# Mutating a minibinder against a DUF596 domain-containing protein

The target is a DUF596 domain-containing protein: MVTDAEYKMVVEHAKTQALDGLWAYIAPEMLPSKRVISEDFSFKERKRLFFWFLEKLLTEGKLRLAKHGKFLEGTINEQLQSFYSVFPKTEEELIEQFWFFDEACPGGAVWVLEDGSLEWT

The starting minibinder is: GKTEIDITKFDIDGFQKKIALTRKKMRETPDRGSDRYLALEDRLRYGQEKLAKAQAKLAALEAAAQ

This is the structural model for those sequences.
């Protein structure tokens, strides 16, 4: 999906940010491996990569999802499906409508830091 | 690849845009006591905090580069 260096860069700089921060770092200008195919790195491809990162971070225990102060219930796959089913179809809907912070978004990022403490976004 | 200074400038630009958008949404929300407006205030505080940290980080990185 990305190089090891790209993975580390994205995770290091998205850590402690809301989910819109994760979206920001998976842009072609931040990912050298995606610049070559920038015309083919569409919103659909960026969304696929976003869900790959989200799944990997949840699986590794570095991230949890919460809404209204409560962690989301269900398996990781169930949580991912809830996001996928309502995810906006365009960058305009996602960014200009502030979707990651809207009531339509199923949850926000809670980062699990190395000492076990939580960074709520 | 991008340098740490370049990445930090990217962060600053991103947080400035978020703050501007949040303020726009607040202006569009006439009920200042509503749950929506209070949530926007929290988003503004978050953005301002992250911006301040990124600006401090950039200053430290630039000082170390001299």
């Amino acid at each position: 999906m990305v190089t090891d260096a790209e993975y580390k860069m994205v995770v290091e700089h998205a850590k402690t940010q809301a989910l819109d921060g994760l979206w920001a770092y998976i842009a072609p200008e931040m990912l050298p491996s995606k610049r070559v195919i920038s015309e083919d790195f569409s919103f659909k491809e960026r969304k696929r990569l976003f869900f790959w990162f989200l799944e990997k971070l949840l699986t590794e225990g570095k991230l949890r999802l919460a809404k209204h102060g409560k962690f989301l219930e269900g398996t990781i796959n169930e949580q991912l499906q809830s996001f996928y089913s309502v995810f906006p179809k365009t960058e305009e809907e996602l960014i200009e409508q502030f979707w990651f912070f809207d009531e339509a978004c199923p949850g926000g990022a809670v980062w699990v830091l190395e000492d076990g403490s939580l960074e709520w976004t | 690849g991008k340098t740490e200074i370049d990445i930090t400038k990217f962060d600053i630009d991103g947080f400035q845009k978020k703050i501007a958008l949040t303020r726009k949404k607040m202006r569009e929300t006439p009920d200042r006591g509503s749950d929506r407006y209070l949530a926007l205030e929290d988003r503004l505080r978050y953005g301002q905090e992250k911006l301040a940290k990124a600006q401090a980080k950039l200053a430290a990185l630039e000082a170390a580069a001299q």

All structures here are computed, so every effect on binding is a prediction rather than a measurement.

## I7→V and L21→G

Predicted binding deteriorates after I7→V and L21→G. In the starting design, our initial baseline, both positions lie in the binder's first helix, where I7 rests against target H13 and M30, and L21 against target F98. Both mutations remove hydrophobic surface, but the mutant cannot be placed reliably and neither can be blamed alone. The baseline stands.

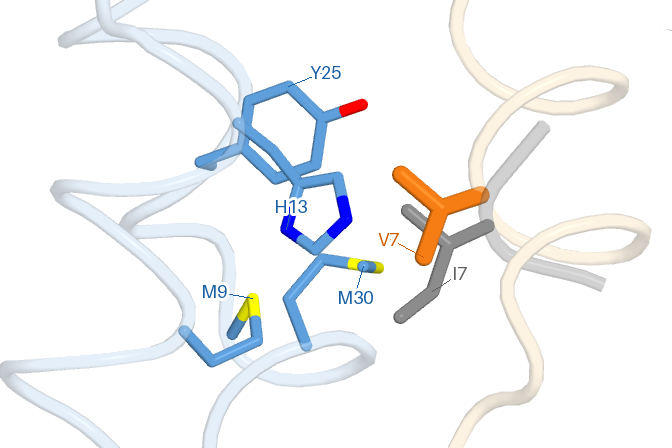
I7→V beside target M9, H13, Y25 and M30, with the old side chain gray, the new one orange and target residues blue. The close-ups each come from a single predicted structure, whose polar contacts are dashed; the description keeps to bonds found in a majority of the models.

## I7→P and K18→L

The pair I7→P and K18→L is worth a look because it impairs modelled binding. It replaces the binder's contact with target H13 and M30 and its salt bridge to target D20, and no dependable complex emerges. Proline may distort the first helix, though its effect is not isolated. Neither mutation is kept.

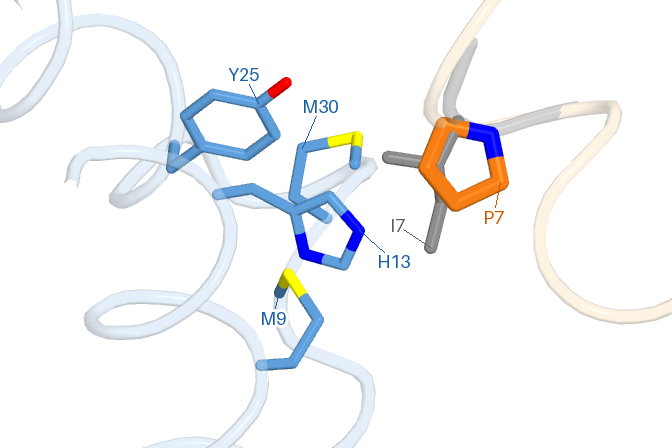
I7→P, overlaid on the baseline pose, with target M9, H13, Y25 and M30.

## F10→P

Under F10→P, the interface is expected to become far weaker. Binder F10, in the first helix, lies against target A24, Y25 and M30. Proline removes that ring and cannot donate a helical hydrogen bond, and either change could explain why the mutant finds no clear binding position. F10 stays.

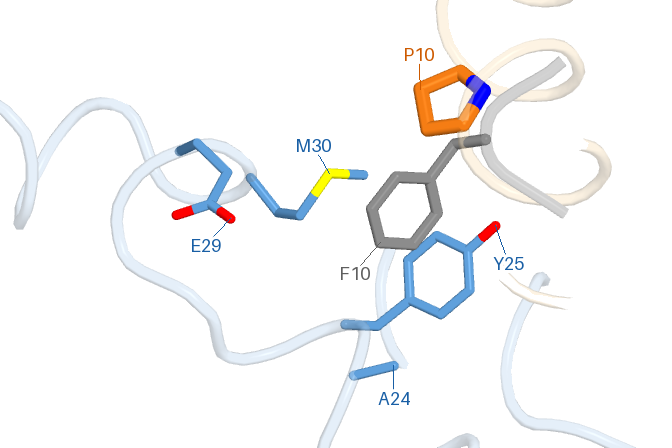
F10→P with target A24, Y25, E29 and M30.

## F10→W

Upon F10→W, the complex is predicted to form about as readily. Tryptophan keeps the contacts with target Y25 and M30 but loses A24. The site seems to accept another aromatic ring without rewarding extra bulk, and the baseline keeps F10.

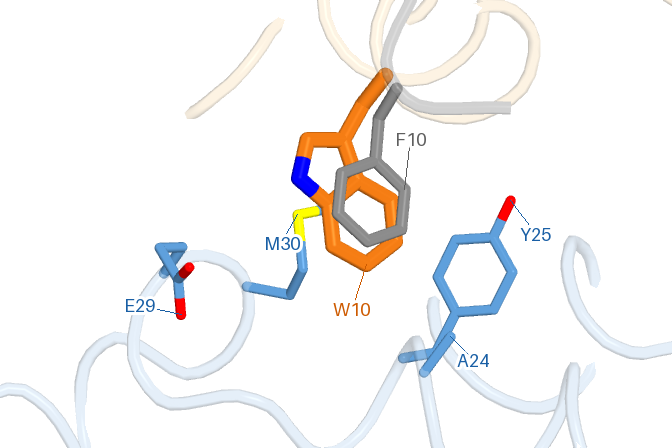
F10→W with target A24, Y25, E29 and M30.

## D11→L

In predicted binding, the D11→L mutant is severely impaired. Binder D11, in the first helix, hydrogen-bonds to target Y25. A leucine side chain cannot do so, and the mutant's placement becomes uncertain, suggesting that this polar contact helps position the helix. D11 stays.

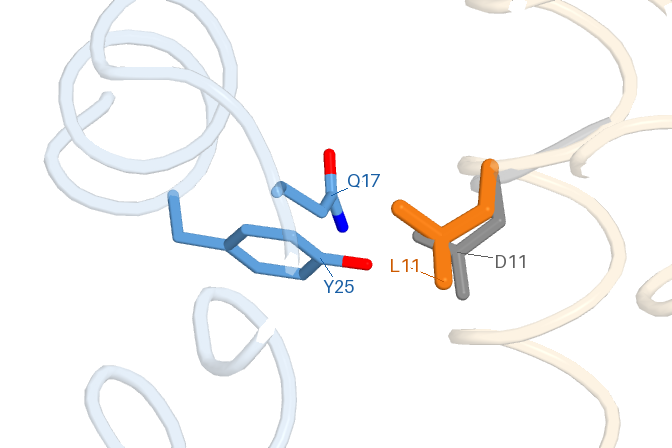
D11→L, overlaid on the baseline pose, with target Q17 and Y25.

## K18→L and E49→R

Predicted binding improves after K18→L and E49→R. Binder position 18 trades its salt bridge with target D20 for hydrophobic contact with target F98 and F101. In the second helix, E49 had no stable partner, whereas R49 pairs with target E119.

Elsewhere, binder D11 gains a hydrogen bond to target Q17, binder Y46 settles against target Q17 and A18, and binder R43 loses its bond to the target T121 backbone. Either mutation could supply the benefit, and both enter the baseline.

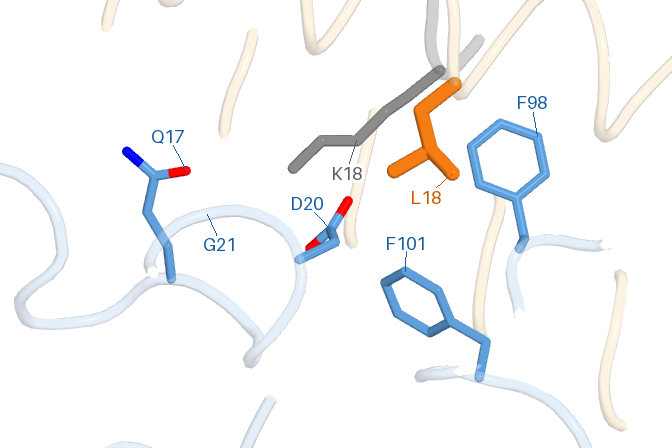
K18→L with target Q17, D20, G21, F98 and F101.

## L18→K and K50→Y

L18→K with K50→Y deserves attention because it greatly impairs computed binding. Binder K18 recovers the bridge to target D20 but gives up target F98 and F101. In the second helix, K50 hydrogen-bonds to both the backbone and side chain of target T16; tyrosine keeps only the backbone bond while leaning on target T16 and Q17.

Other contacts shift, and binder D11 loses its bond to target Q17. Both mutations may contribute, and neither is kept.

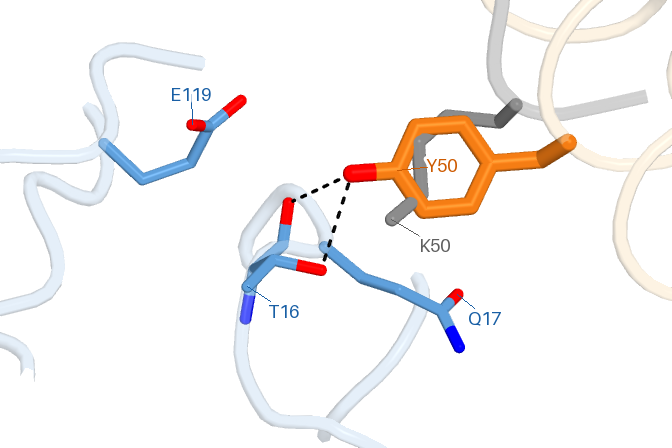
K50→Y with target T16, Q17 and E119.

## K50→L

Under K50→L, the modelled interface becomes far weaker. Leucine only grazes target T16 and Q17, and binder D11 loses its bond to target Q17 and its packing against target Y25. This single mutation suggests that lysine's long reach and hydrogen bonds to target T16 steady the wider interface. K50 stays.

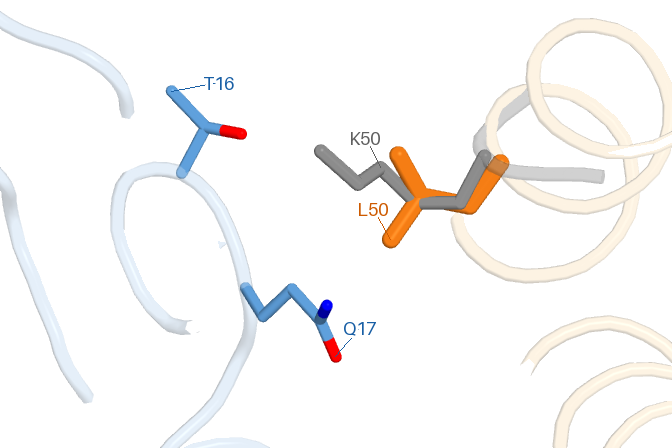
K50→L with target T16 and Q17.

## F10→V and R49→Y

Upon F10→V and R49→Y, the complex is predicted to form much less readily. Valine seems too short to reach target A24, Y25 and M30, while uncharged tyrosine merely brushes target E119. Binder D11 and F15 also lose contacts with target Q17. The two effects cannot be separated, and the baseline stands.

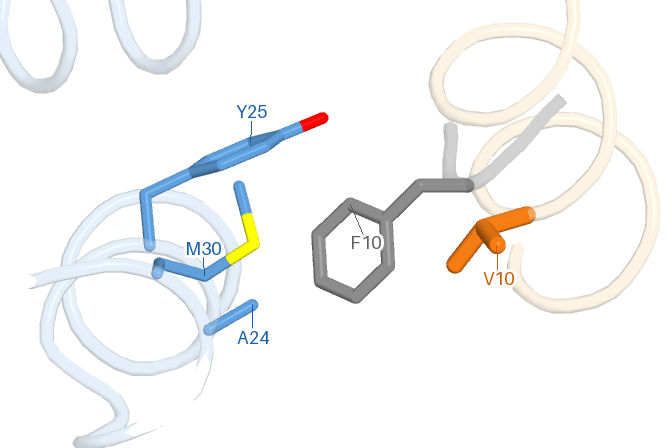
F10→V with target A24, Y25 and M30.

## L21→E and A60→E

In computed binding, the mutant carrying L21→E and A60→E is improved. Binder E21 lies against target F98 as leucine did, and position 60, in the second helix, has no lasting target contact before or after. The contacts do not explain the gain. Both mutations are carried forward.

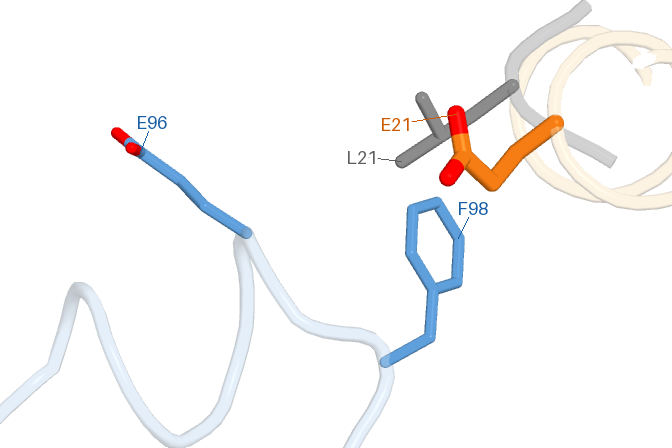
L21→E with target E96 and F98.

## K2→E and K50→A

Predicted binding deteriorates after K2→E and K50→A. Binder position 2, in a loop, loses contact with target M30, and alanine cannot preserve the hydrogen bonds to target T16. Binder K53 bonds to that threonine instead, but binder F10 comes away from target Y25 and M30. The result fits the earlier cost of replacing K50, although K2→E may contribute. Neither is kept.

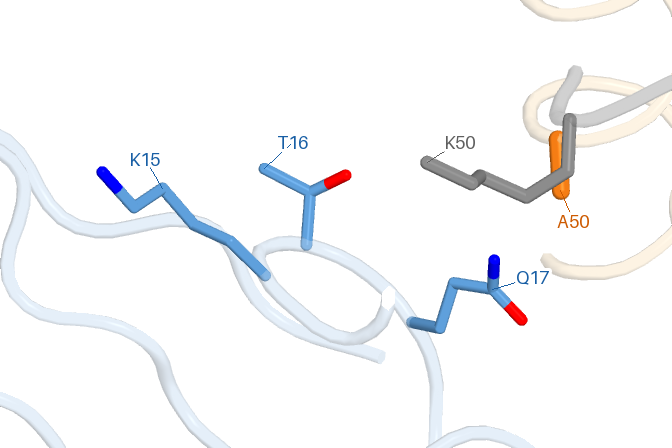
K50→A with target K15, T16 and Q17.

## I7→F

I7→F is worth a look because it improves predicted binding. In the current baseline, I7 touches target H13 and Y25. Phenylalanine keeps both, reaches target M9 and adds a hydrogen bond from its backbone to target Y25. The larger ring probably fills this patch more completely, and F7 joins the baseline.

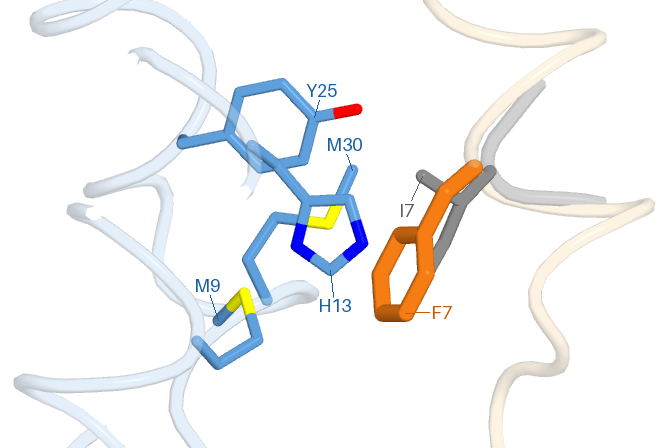
I7→F with target M9, H13, Y25 and M30.

## F15→Y and L18→M

Under F15→Y and L18→M, the interface is expected to become weaker. Binder position 15, in the first helix, exchanges packing against target Q17 for a hydrogen bond, while M18 still meets target F98 and F101. Binder R43 loses its bond to the target F101 backbone, and binder Y46 no longer rests on target Q17. The pair may unsettle the second helix's fit, and it is not retained.

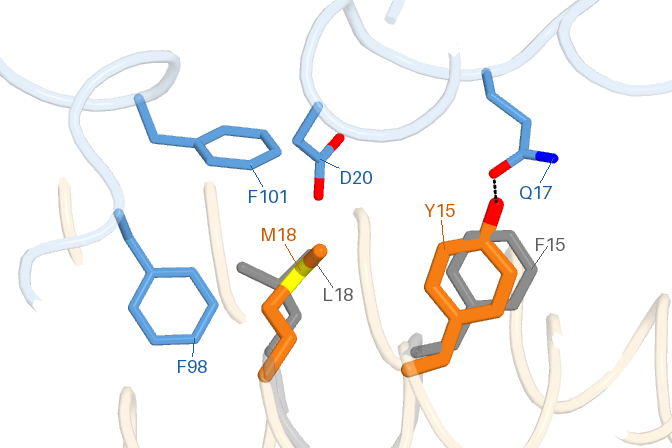
L18→M and F15→Y with target Q17, D20, F98 and F101.

## D11→K

Upon D11→K, the modelled complex forms far less readily. Binder D11 now hydrogen-bonds to target Q17 and Y25, whereas the mutant has no trustworthy placement. Lysine is longer, oppositely charged and, like leucine, unable to accept side-chain hydrogen bonds. The site appears to need a short acceptor, and D11 stays.

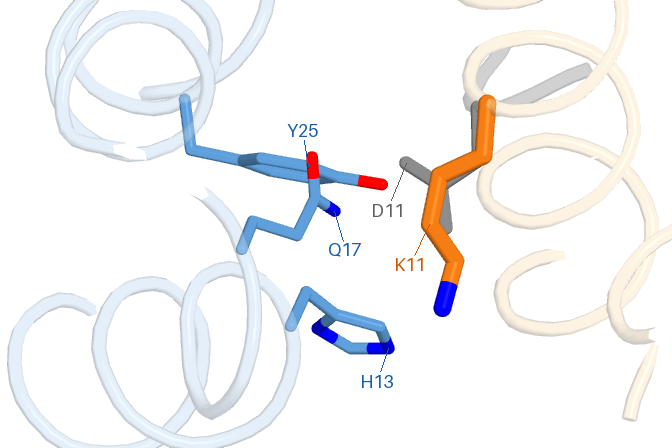
D11→K, overlaid on the baseline pose, with target H13, Q17 and Y25.

## F7→Y

In predicted binding, the F7→Y mutant is essentially unchanged. Tyrosine reproduces the contacts with target M9, H13 and Y25, including the backbone hydrogen bond. The ring seems to matter more than the added hydroxyl. The baseline keeps F7.

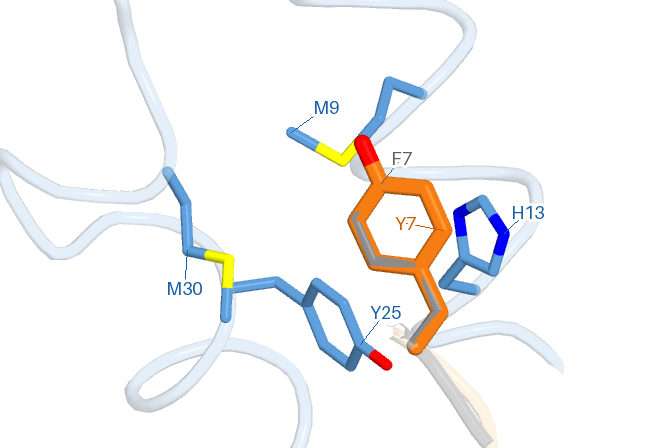
F7→Y with target M9, H13, Y25 and M30.

## F7→Q and Y46→T

Computed binding deteriorates sharply after F7→Q and Y46→T. Binder F7 covers target M9, H13 and Y25, while binder Y46 touches target Q17, A18, F101 and T121 and hydrogen-bonds to the target A18 backbone. Losing a ring from each helix plausibly explains why no convincing complex appears, but the individual costs are unknown. Both aromatics stay.

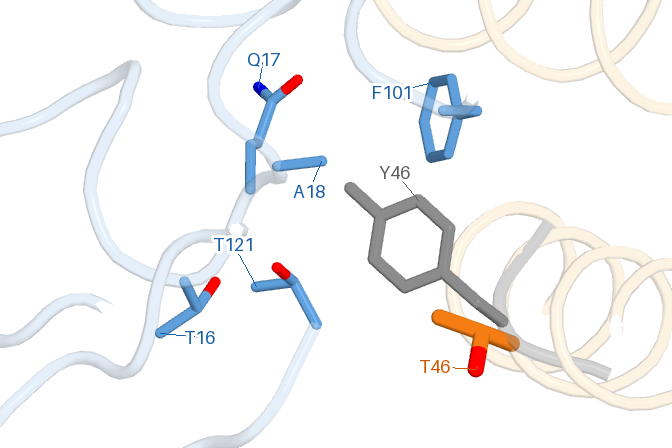
Y46→T, overlaid on the baseline pose, with target T16, Q17, A18, F101 and T121.

## K2→H and R49→N

K2→H with R49→N merits attention because it leaves predicted binding about the same. Binder position 2 swaps contact with target M30 for a hydrogen bond to the target E29 backbone. Binder N49 loses both the salt bridge to target E119 and a bond to the target W120 backbone. Either the arginine is dispensable or the histidine compensates. The baseline stands.

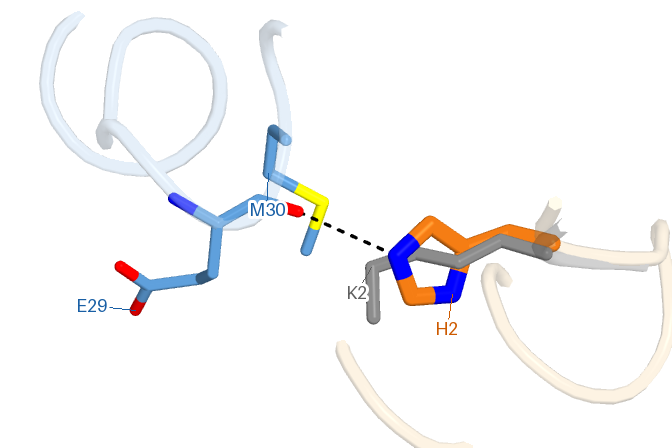
K2→H with target E29 and M30.

## What the target wants from a binder

The best design carries I7→F, K18→L, L21→E, E49→R and A60→E, and is predicted to bind far better than the start: GKTEIDFTKFDIDGFQKLIAETRKKMRETPDRGSDRYLALEDRLRYGQRKLAKAQAKLAELEAAAQ

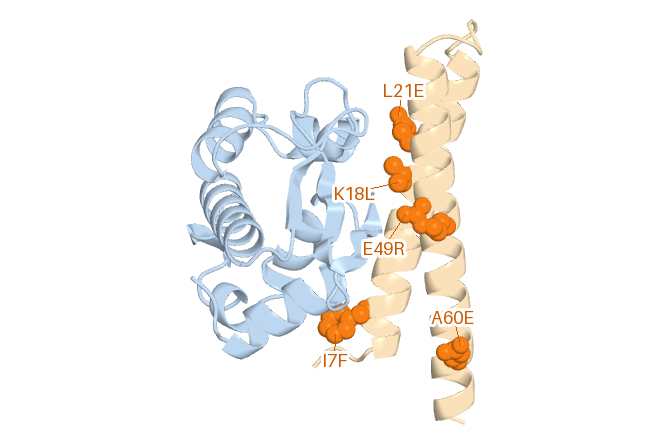
The final complex, with the target pale blue, the binder pale orange and side chains that differ from the start as orange spheres.

On the binder's first helix, the predictions favor aromatic rings around target Y25: phenylalanine or tyrosine at position 7, and phenylalanine or tryptophan at 10. They also favor two polar anchors, binder D11 for target Q17 and Y25, and binder K50 for target T16. Single mutations support all four positions.

Less certainly, because the evidence comes from paired mutations, they favor binder L18 against target F98 and F101, binder F15 against target Q17, and binder Y46 against target A18. Binder R49 complements target E119 but may be replaceable, and binder E21 and E60 help as a pair for no evident reason.

The predictions argue against proline in the first helix, smaller replacements for the interface aromatics, and side chains at binder positions 11 and 50 that give up their hydrogen bonds.